Biochemist: The target is a Uma2 family endonuclease from a Bryobacterales bacterium.

Target sequence: MVMSSTTLVPVEEYLRYSEKPNCEYKDGVVYPKAMPAKFHSIIQSALLMLLRAQGVRPLPELTVRISATKYLVPDVVVASRFPGPYPTEPVQLCCEILSPEDRLVAMLGKCEEYHAWGVPFCWVIDPVKRTAWEYHSGLEPLRVATDLRAGELAVNLEELFSELDSGPI

Starting minibinder: MSEERRRRVRLLAQYVLMLKEGSDLSPLYELIERIRKKYGDGINLDIEKEPYEDRVFFFINVEEPLEER

In silico complex, binder last:
């Protein structure tokens, strides 16, 4: 090994690398995303449905370019438009859904990167604990009990989490 | 809830404040003041902290005495 313990990857190489499961990129380092568990996927699916019912078009797993050297992949995004293959302008809402390997504090830190990019609203959802957080630009993260809100958007938590108990899956 | 301390309160809200390790604590005191203005003087604040990387995360639990009235 000619390099030390970490090999930096040029951003142009990262952009060619993405023939595999989604990865994130921050300042030369490629990060694999956590593998979603069943509960993560159920909540992601339900969240998309509940948001669409309110007249917006959320997108799952869309890579966003928050700077020339930072490419992140929010679990769900909402924006009025999605120009290009990857947004380079802030979206309205970024949602993160915890997988078993994720820590809440790490996801709140990821939301700070979205805020620095200009995203006004972030949600963090824990399917296992059935807890949910609003983290909006300029405010502290707040655990909410009834609804997740972002401007005029509102997702009822009982409706969202009830999907974990629905059907033969 | 049981009659123990924890069961004598109801969680009204939970806030998180993220500060760089070693930074000034004024934002914490400002948040506490905003919470007291919003919920009134009868609430209890339980504050826990969790270090992560170069930050400290303060979890502020806003508790109400659980008295049925």
């Amino acid at each position: 090994m000619v390099m030390s313990s970490t090999t930096l990857v040029p951003v142009e190489e990262y952009l060619r690398y993405s023939e595999k499961p989604n990865c994130e990129y921050k300042d030369g380092v490629v990060y694999p995303k956590a593998m979603p568990a069943k509960f993560h996927s159920i909540i992601q699916s339900a969240l998309l449905m509940l948001l669409r019912a309110q007249g917006v078009r959320p997108l799952p797993e869309l890579t966003v370019r928050i700077s020339a050297t930072k490419y992140l992949v929010p679990d769900v995004v909402v924006a009025s438009r999605f120009p290009g293959p990857y947004p380079t302008e802030p979206v309205q809402l970024c949602c993160e859904i915890l997988s078993p390997e994720d820590r809440l504090v790490a996801m709140l830190g990821k939301c700070e990167e979205y805020h620095a990019w200009g995203v006004p609203f972030c949600w963090v959802i824990d399917p296992v604990k059935r807890t949910a957080w609003e983290y909006h630009s300029g405010l502290e993260p707040l655990r909410v009990a009834t609804d997740l809100r972002a401007g005029e958007l509102a997702v009822n938590l009982e409706e969202l989490f009830s999907e974990l108990d629905s059907g033969p899956i | 809830m049981s009659e123990e301390r924890r069961r004598r309160v109801r969680l009204l809200a939970q806030y998180v404040l993220m500060l760089k390790e070693g930074s000034d604590l004024s934002p914490l005191y400002e948040l506490i003041e905003r919470i007291r203005k919003k919920y009134g003087d009868g609430i209890n604040l339980d504050i826990e902290k969790e270090p992560y990387e170069d930050r400290v995360f303060f979890f502020i639990n806003v508790e109400e005495p659980l008295e049925e009235r």

Structural biologist: All structures and outcomes here are computed predictions, and real binding may differ.

Biochemist: The first trial is Tyr15→Asn/Arg34→Ser/Glu50→Gln on the binder. Tyr15, in strand 1, touches target Leu142. Arg34 in helix 2 and Glu50 in strand 2 form salt bridges with target Glu140 and Arg103, respectively. Would this hurt binding?

Structural biologist: Yes, it's predicted to hurt, and no reliable complex emerges. Neutral side chains cannot keep those salt bridges, a plausible cause. The starting sequence remains the working design.

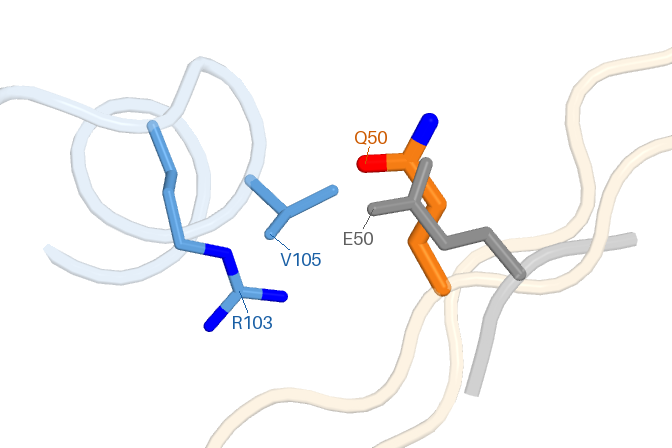
Glu50→Gln by target Arg103 and Val105, with the old side chain gray, the new one orange and target residues blue. Dashes in these pictures mark polar contacts in a single prediction; only those that persist from model to model count as bonds in the text.

Biochemist: How does Ala13→Arg/Tyr15→Phe/Glu50→Tyr change affinity? Ala13 has no steady contact, while Glu50 also leans on target Val105.

Structural biologist: It probably lowers it sharply, and the binder's placement is uncertain. Losing the charge opposite target Arg103 may contribute.

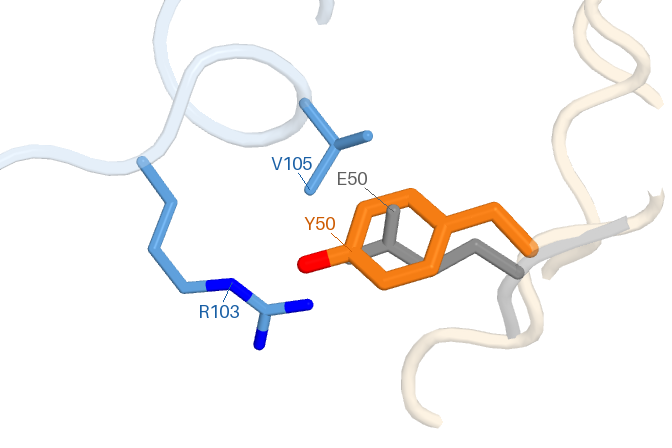
Glu50→Tyr, overlaid on the earlier pose, by target Arg103 and Val105.

Biochemist: Binder Met18 rests against target Glu112, Tyr135 and Pro141, and Phe59, in strand 3, against target Leu104, Val105 and Trp133. Does Met18→Val/Glu50→Asp/Phe59→Met outperform the working design?

Structural biologist: No, it's predicted to underperform badly, without a dependable pose. Valine and aspartate shorten the reach, and methionine gives up an aromatic face; any could matter.

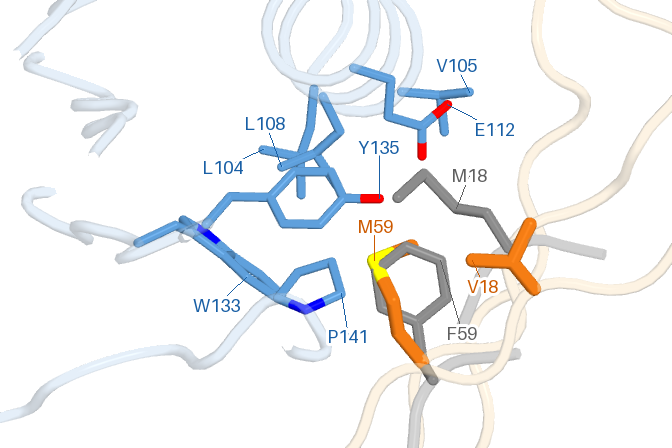
Met18→Val and Phe59→Met among target Leu104, Val105, Glu112, Trp133, Tyr135 and Pro141.

Biochemist: Classify Leu11→Phe/Tyr15→Arg as affinity-enhancing, reducing or neutral. Leu11, in strand 1, only grazes target Arg143.

Structural biologist: Affinity-reducing, in the prediction. Phe11 lies against target Arg143, and Arg15 pairs with target Glu140 while still touching Leu142. But binder Val16 loses target Leu108, so the new contacts may cost packing elsewhere.

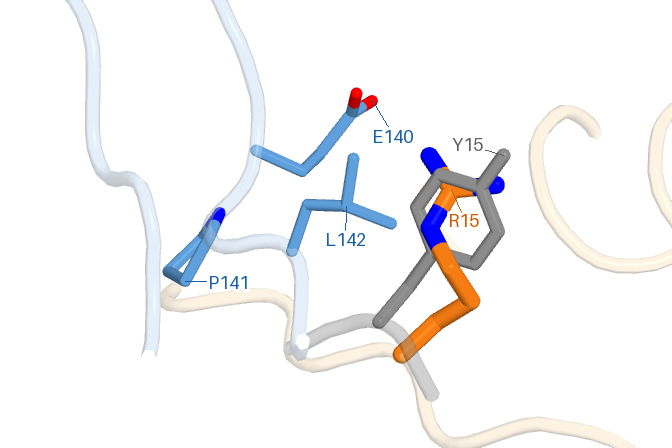
Tyr15→Arg near target Glu140, Pro141 and Leu142.

Biochemist: I only have budget for improvements. Does Tyr15→Arg/Tyr52→Phe qualify? Tyr52, in strand 2, covers target Arg103, Val105 and Ala106.

Structural biologist: It doesn't; predicted binding drops, and the docking is uncertain. Arg15 recurs from the previous setback, making it a suspect.

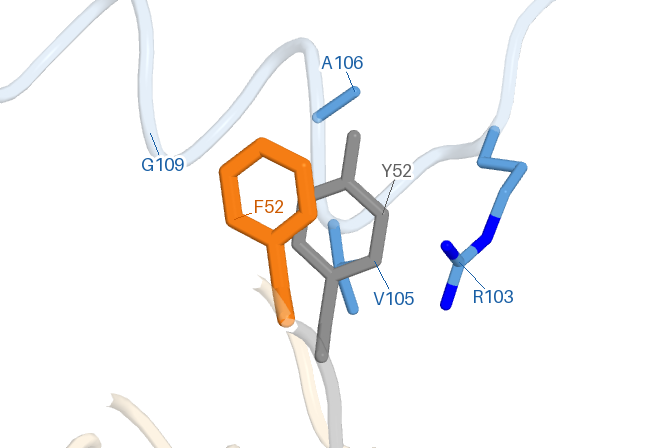
Tyr52→Phe near target Arg103, Val105, Ala106 and Gly109.

Biochemist: Binder Val16 contacts target Leu108, Trp133 and Pro141, with a backbone hydrogen bond to Pro141. Asp46 has no steady partner, and Phe57, in strand 3, touches target Val105. Is Val16→Ile/Asp46→Ser/Phe57→Tyr expected to increase affinity?

Structural biologist: No, little change is expected, so it isn't kept. Tyr57 adds packing against target Leu108 and Glu112 and hydrogen bonds to Glu112 and the Gly109 backbone. Ile16 keeps the packing but loses the backbone bond. Binder Gln14 loses its packing on target Trp133 and its backbone bond to Arg143, and Tyr15 leaves target Leu142. A loosened strand 1 may cancel the gains.

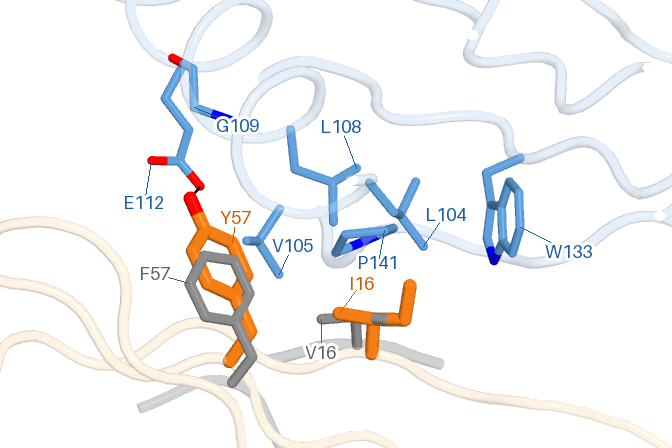
Val16→Ile and Phe57→Tyr among target Val105, Leu108, Gly109, Glu112, Trp133 and Pro141.

Biochemist: Would Val16→Pro/Arg55→Asn/Phe57→Leu hurt? Arg55, in strand 3, forms a salt bridge with target Glu112.

Structural biologist: Yes, it's predicted to hurt greatly, leaving no trustworthy pose. Proline lacks the amide hydrogen used in strand pairing, and asparagine lacks the charge, so both are plausible causes.

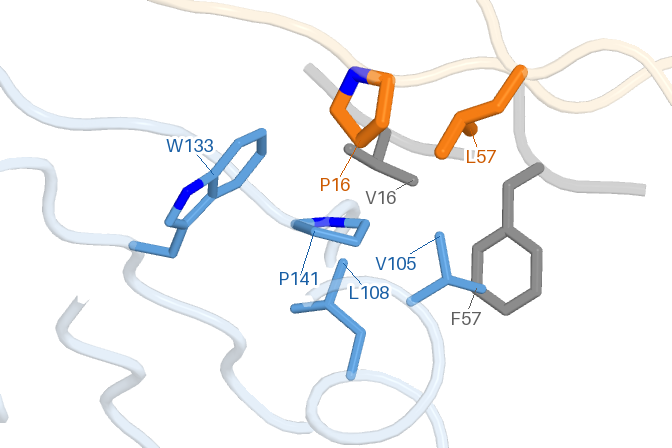
Val16→Pro and Phe57→Leu by target Val105, Leu108, Trp133 and Pro141.

Biochemist: Binder Leu31, in helix 2, touches target Glu140. How does Leu31→Ala/Glu50→Gln/Phe59→Tyr change affinity?

Structural biologist: It probably lowers it a lot, with no clear binding mode. Besides trimming Leu31 and neutralizing Glu50, it may push a hydroxyl into a greasy patch.

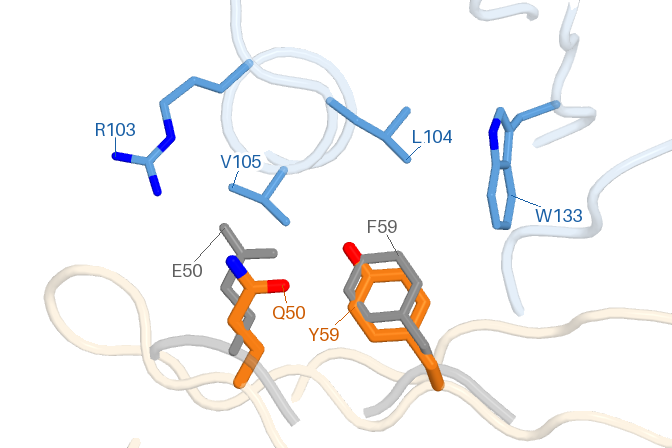
Phe59→Tyr and Glu50→Gln by target Arg103, Leu104, Val105 and Trp133.

Biochemist: Does Ile35→Arg/Tyr52→Phe beat the working design? Ile35, in helix 2, has no lasting target contact.

Structural biologist: No, it's predicted to underperform, and its placement is unreliable. The contacts don't explain why.

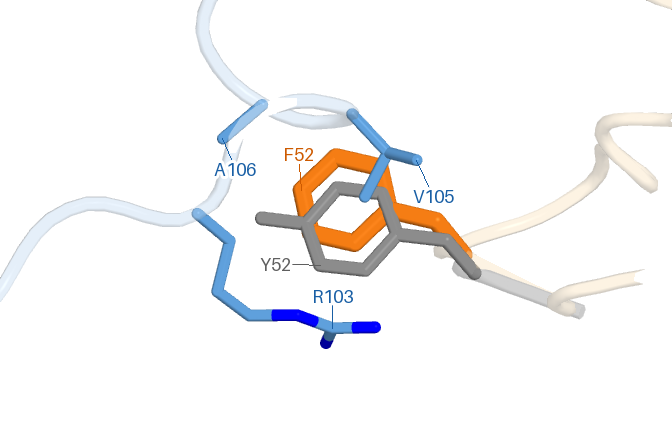
Tyr52→Phe by target Arg103, Val105 and Ala106.

Biochemist: How would you classify Val16→Ile/Arg34→Leu/Glu50→Asp, which alters the partners of target Pro141, Glu140 and Arg103?

Structural biologist: As strongly affinity-reducing in the model, with no settled pose. Ile16 appeared in a neutral variant, so I suspect the lost charge at 34 or the shorter acid at 50.

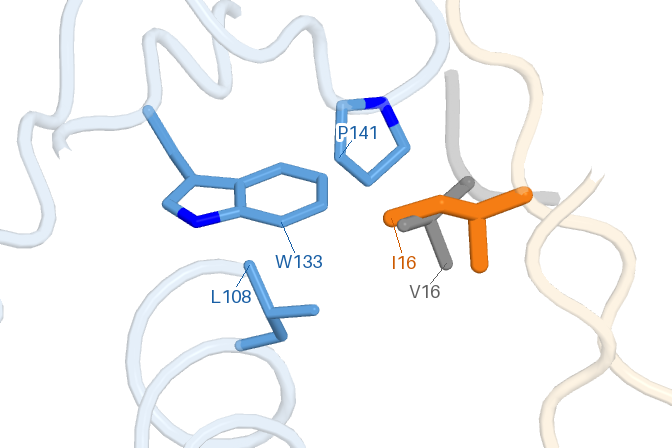
Val16→Ile by target Leu108, Trp133 and Pro141.

Biochemist: Does Val16→Thr/Glu50→Asp/Arg55→Ile, changing residues that meet target Leu108, Arg103 and Glu112, earn a place in my budget?

Structural biologist: It doesn't; predicted binding falls steeply and the complex is uncertain. Threonine brings polarity to a hydrophobic site, and both salt bridges could suffer.

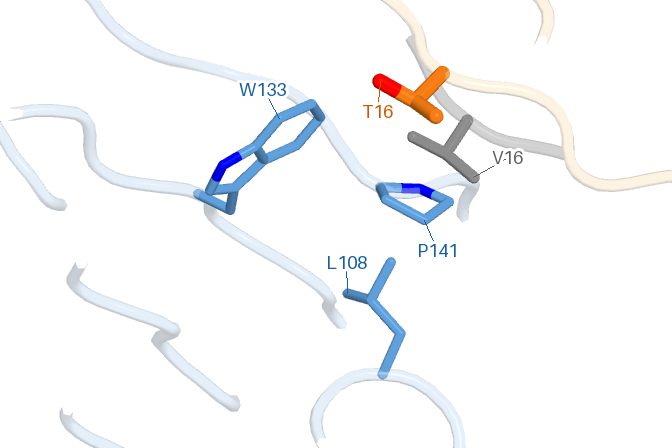
Val16→Thr by target Leu108, Trp133 and Pro141.

Biochemist: Binder Gln14 lies against target Trp133 and Arg143. Is Gln14→Trp/Met18→Trp/Phe57→Val expected to raise affinity?

Structural biologist: No, a large decrease is expected, without a credible pose. The tryptophans may crowd strand 1, while valine may fall short of target Val105.

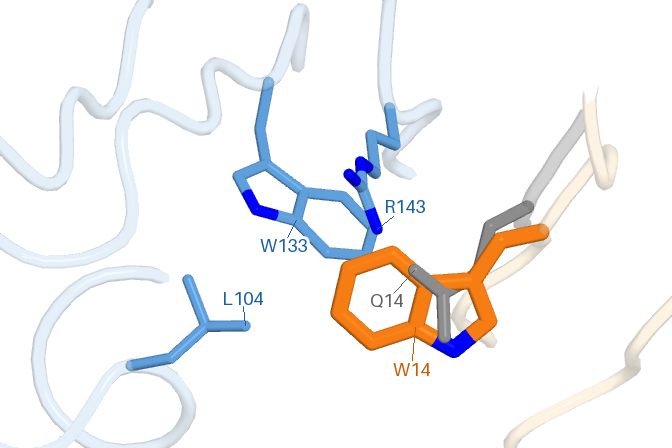
Gln14→Trp, overlaid on the earlier pose, by target Leu104, Trp133 and Arg143.

Biochemist: Would Gln14→Glu/Lys38→Glu hurt? Unlike Gln14, Lys38 in helix 2 makes no steady contact.

Structural biologist: Yes, it's predicted to hurt, and the pose is doubtful. Glutamate might have paired with target Arg143, but the added negative charge could instead repel target Glu140.

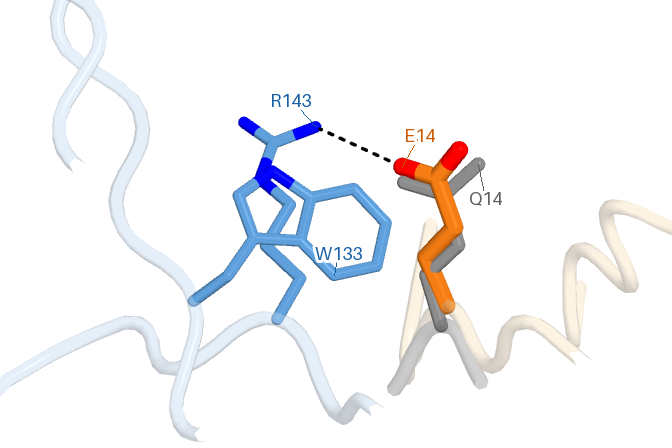
Gln14→Glu by target Trp133 and Arg143.

Biochemist: What does Arg55→Asn/Phe57→His do to affinity? These residues meet target Glu112 and Val105.

Structural biologist: It probably lowers it severely, with no convincing complex. Losing a charge pair and making a hydrophobic contact more polar could both weaken strand 3's hold.

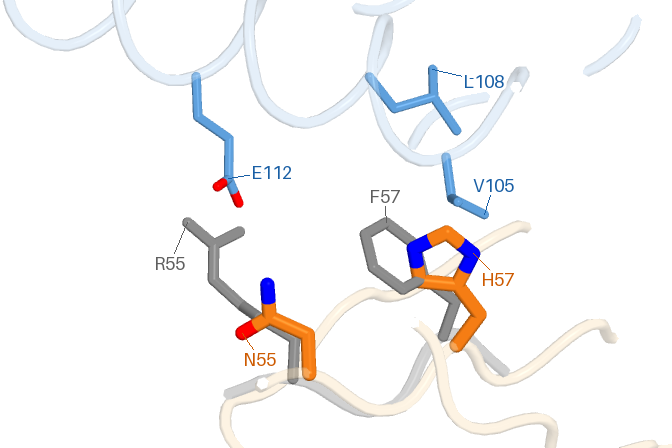
Phe57→His and Arg55→Asn, overlaid on the earlier pose, by target Val105, Leu108 and Glu112.

Biochemist: Does Met18→Ile/Ile60→Val outperform the working design? Met18 meets target Glu112, Tyr135 and Pro141; Ile60, in strand 3, has no regular target contact.

Structural biologist: Yes, it's predicted to outperform it, and becomes the working design. Ile18 keeps the same partners and Val60 gains none, so contacts don't explain the gain. Both are beta-branched, and the stiffer isoleucine may steady strand 1, but neither mutation is tested alone.

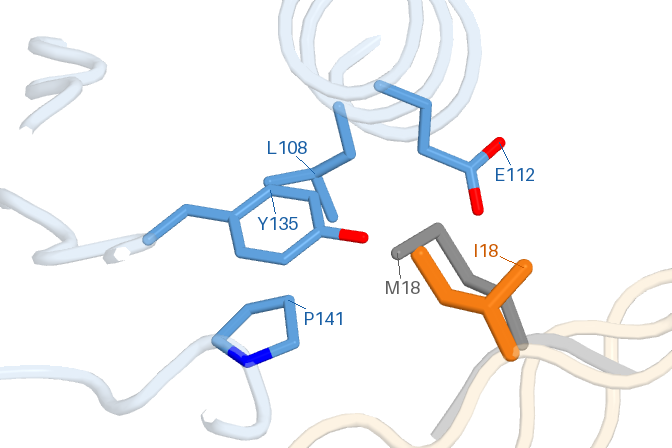
Met18→Ile by target Leu108, Glu112, Tyr135 and Pro141.

Biochemist: Classify Arg8→Lys/Tyr15→Ile/Tyr52→Phe. Arg8 is in a loop without steady contacts; the tyrosines started against target Leu142 and the Arg103, Val105 and Ala106 patch, respectively.

Structural biologist: Affinity-enhancing, as predicted against the working design, so all three carry forward. Ile15 touches target Glu140, Phe52 keeps its partners, and Lys8 gains none. Phe52 also appeared in two weaker variants, so strand-favoring Ile15 is a likelier contributor, though unproven.

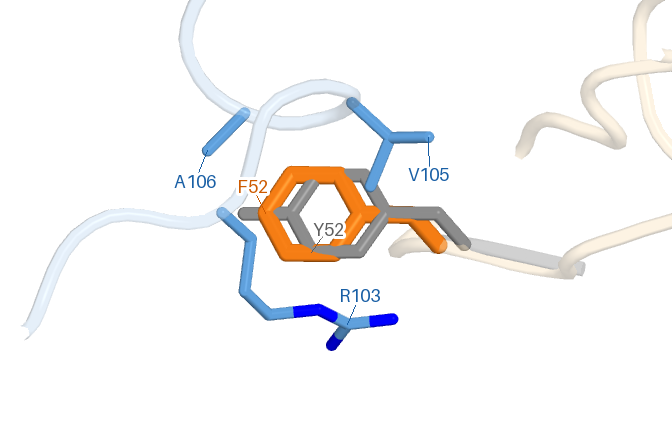
Tyr52→Phe against target Arg103, Val105 and Ala106.

Biochemist: Does Leu11→Phe/Leu17→Gln qualify for the budget? These strand 1 leucines only brush target Arg143 and Glu140, respectively.

Structural biologist: It qualifies; predicted binding rises, and both join the working design. Phe11 rests on target Arg143, binder Leu31 regains its contact with target Glu140, and Gln17 remains marginal. An aromatic ring suits arginine's flat face, though Phe11 didn't yield a gain alongside Arg15, so context probably matters.

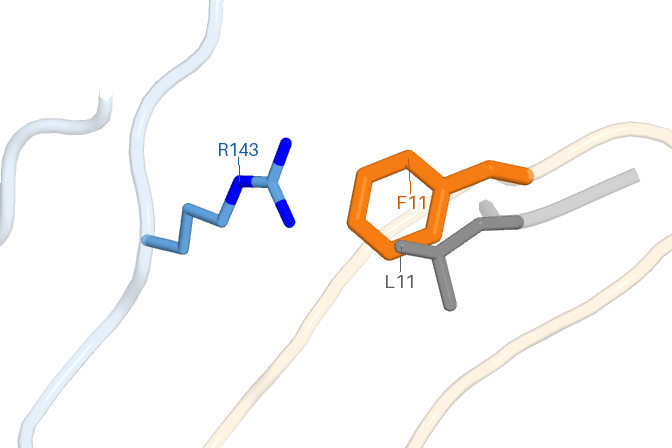
Leu11→Phe against target Arg143.

Biochemist: Is Val16→Tyr/Ile18→Ser expected to increase affinity? The old residues flank target Pro141.

Structural biologist: No, a steep decrease is expected, with no secure pose. Tyrosine may be too large between target Leu108 and Trp133, and serine too small and polar to cover Tyr135.

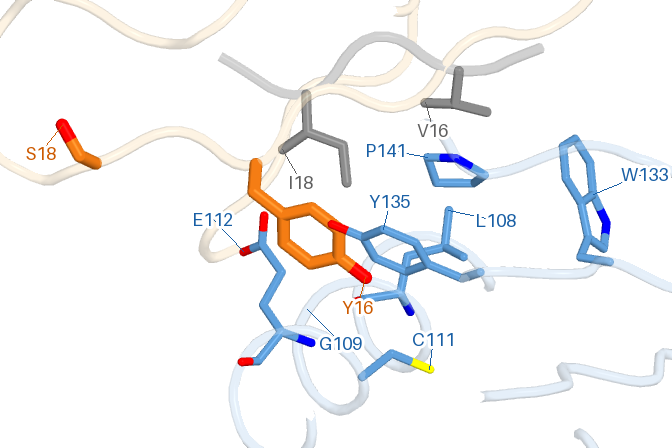
Val16→Tyr and Ile18→Ser, overlaid on the earlier pose, by target Leu108, Glu112, Trp133, Tyr135 and Pro141.

Biochemist: Would Ile15→Arg/Glu63→Tyr hurt? Ile15 now touches target Glu140 and Leu142; Glu63, in strand 3, has no steady partner.

Structural biologist: Yes, it's predicted to hurt badly. Arg15 forms a salt bridge with target Glu140 and keeps Leu142, while Tyr63 finds no partner, so contacts don't explain it. Every Arg15 variant falls behind, perhaps because it competes with binder Arg34 for Glu140.

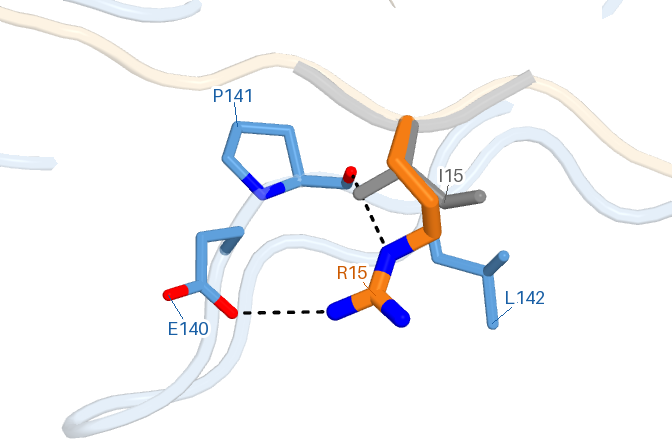
Ile15→Arg by target Glu140, Pro141 and Leu142.

Biochemist: Which design is best overall?

Structural biologist: The one carrying Arg8→Lys/Leu11→Phe/Tyr15→Ile/Leu17→Gln/Met18→Ile/Tyr52→Phe/Ile60→Val. It's predicted to bind far better than the start, with a confidently modelled interface.

Final sequence: MSEERRRKVRFLAQIVQILKEGSDLSPLYELIERIRKKYGDGINLDIEKEPFEDRVFFFVNVEEPLEER

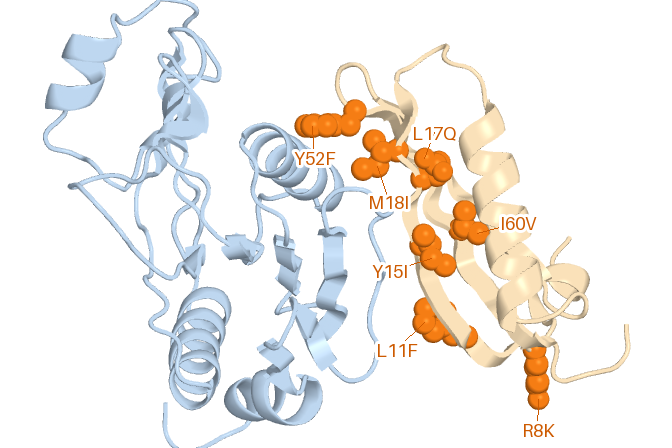
The final complex, target pale blue and binder pale orange, with side chains that differ from the start as orange spheres.

Biochemist: What does this target want from a binder?

Structural biologist: The predictions favor a strand paired with the target's Pro141 to Arg143 loop through the backbones of binder Gln14 and Val16. Along it, they favor compact, branched hydrophobic side chains at 15, 16 and 18, and an aromatic ring at 11 against target Arg143. Binder phenylalanines at 52, 57 and 59 cover the helical patch around target Val105, with Phe59 reaching Trp133.

The favored designs also keep salt bridges from binder Arg34, Glu50 and Arg55 to target Glu140, Arg103 and Glu112, respectively, with binder Leu31 beside Glu140.

Variants fare worse in the predictions when they shorten or neutralize those charged residues, put arginine at 15, place proline, polar or bulky residues at 16, or give up the rings at 57 or 59. Since mutations always come in groups, each single-position preference remains an inference.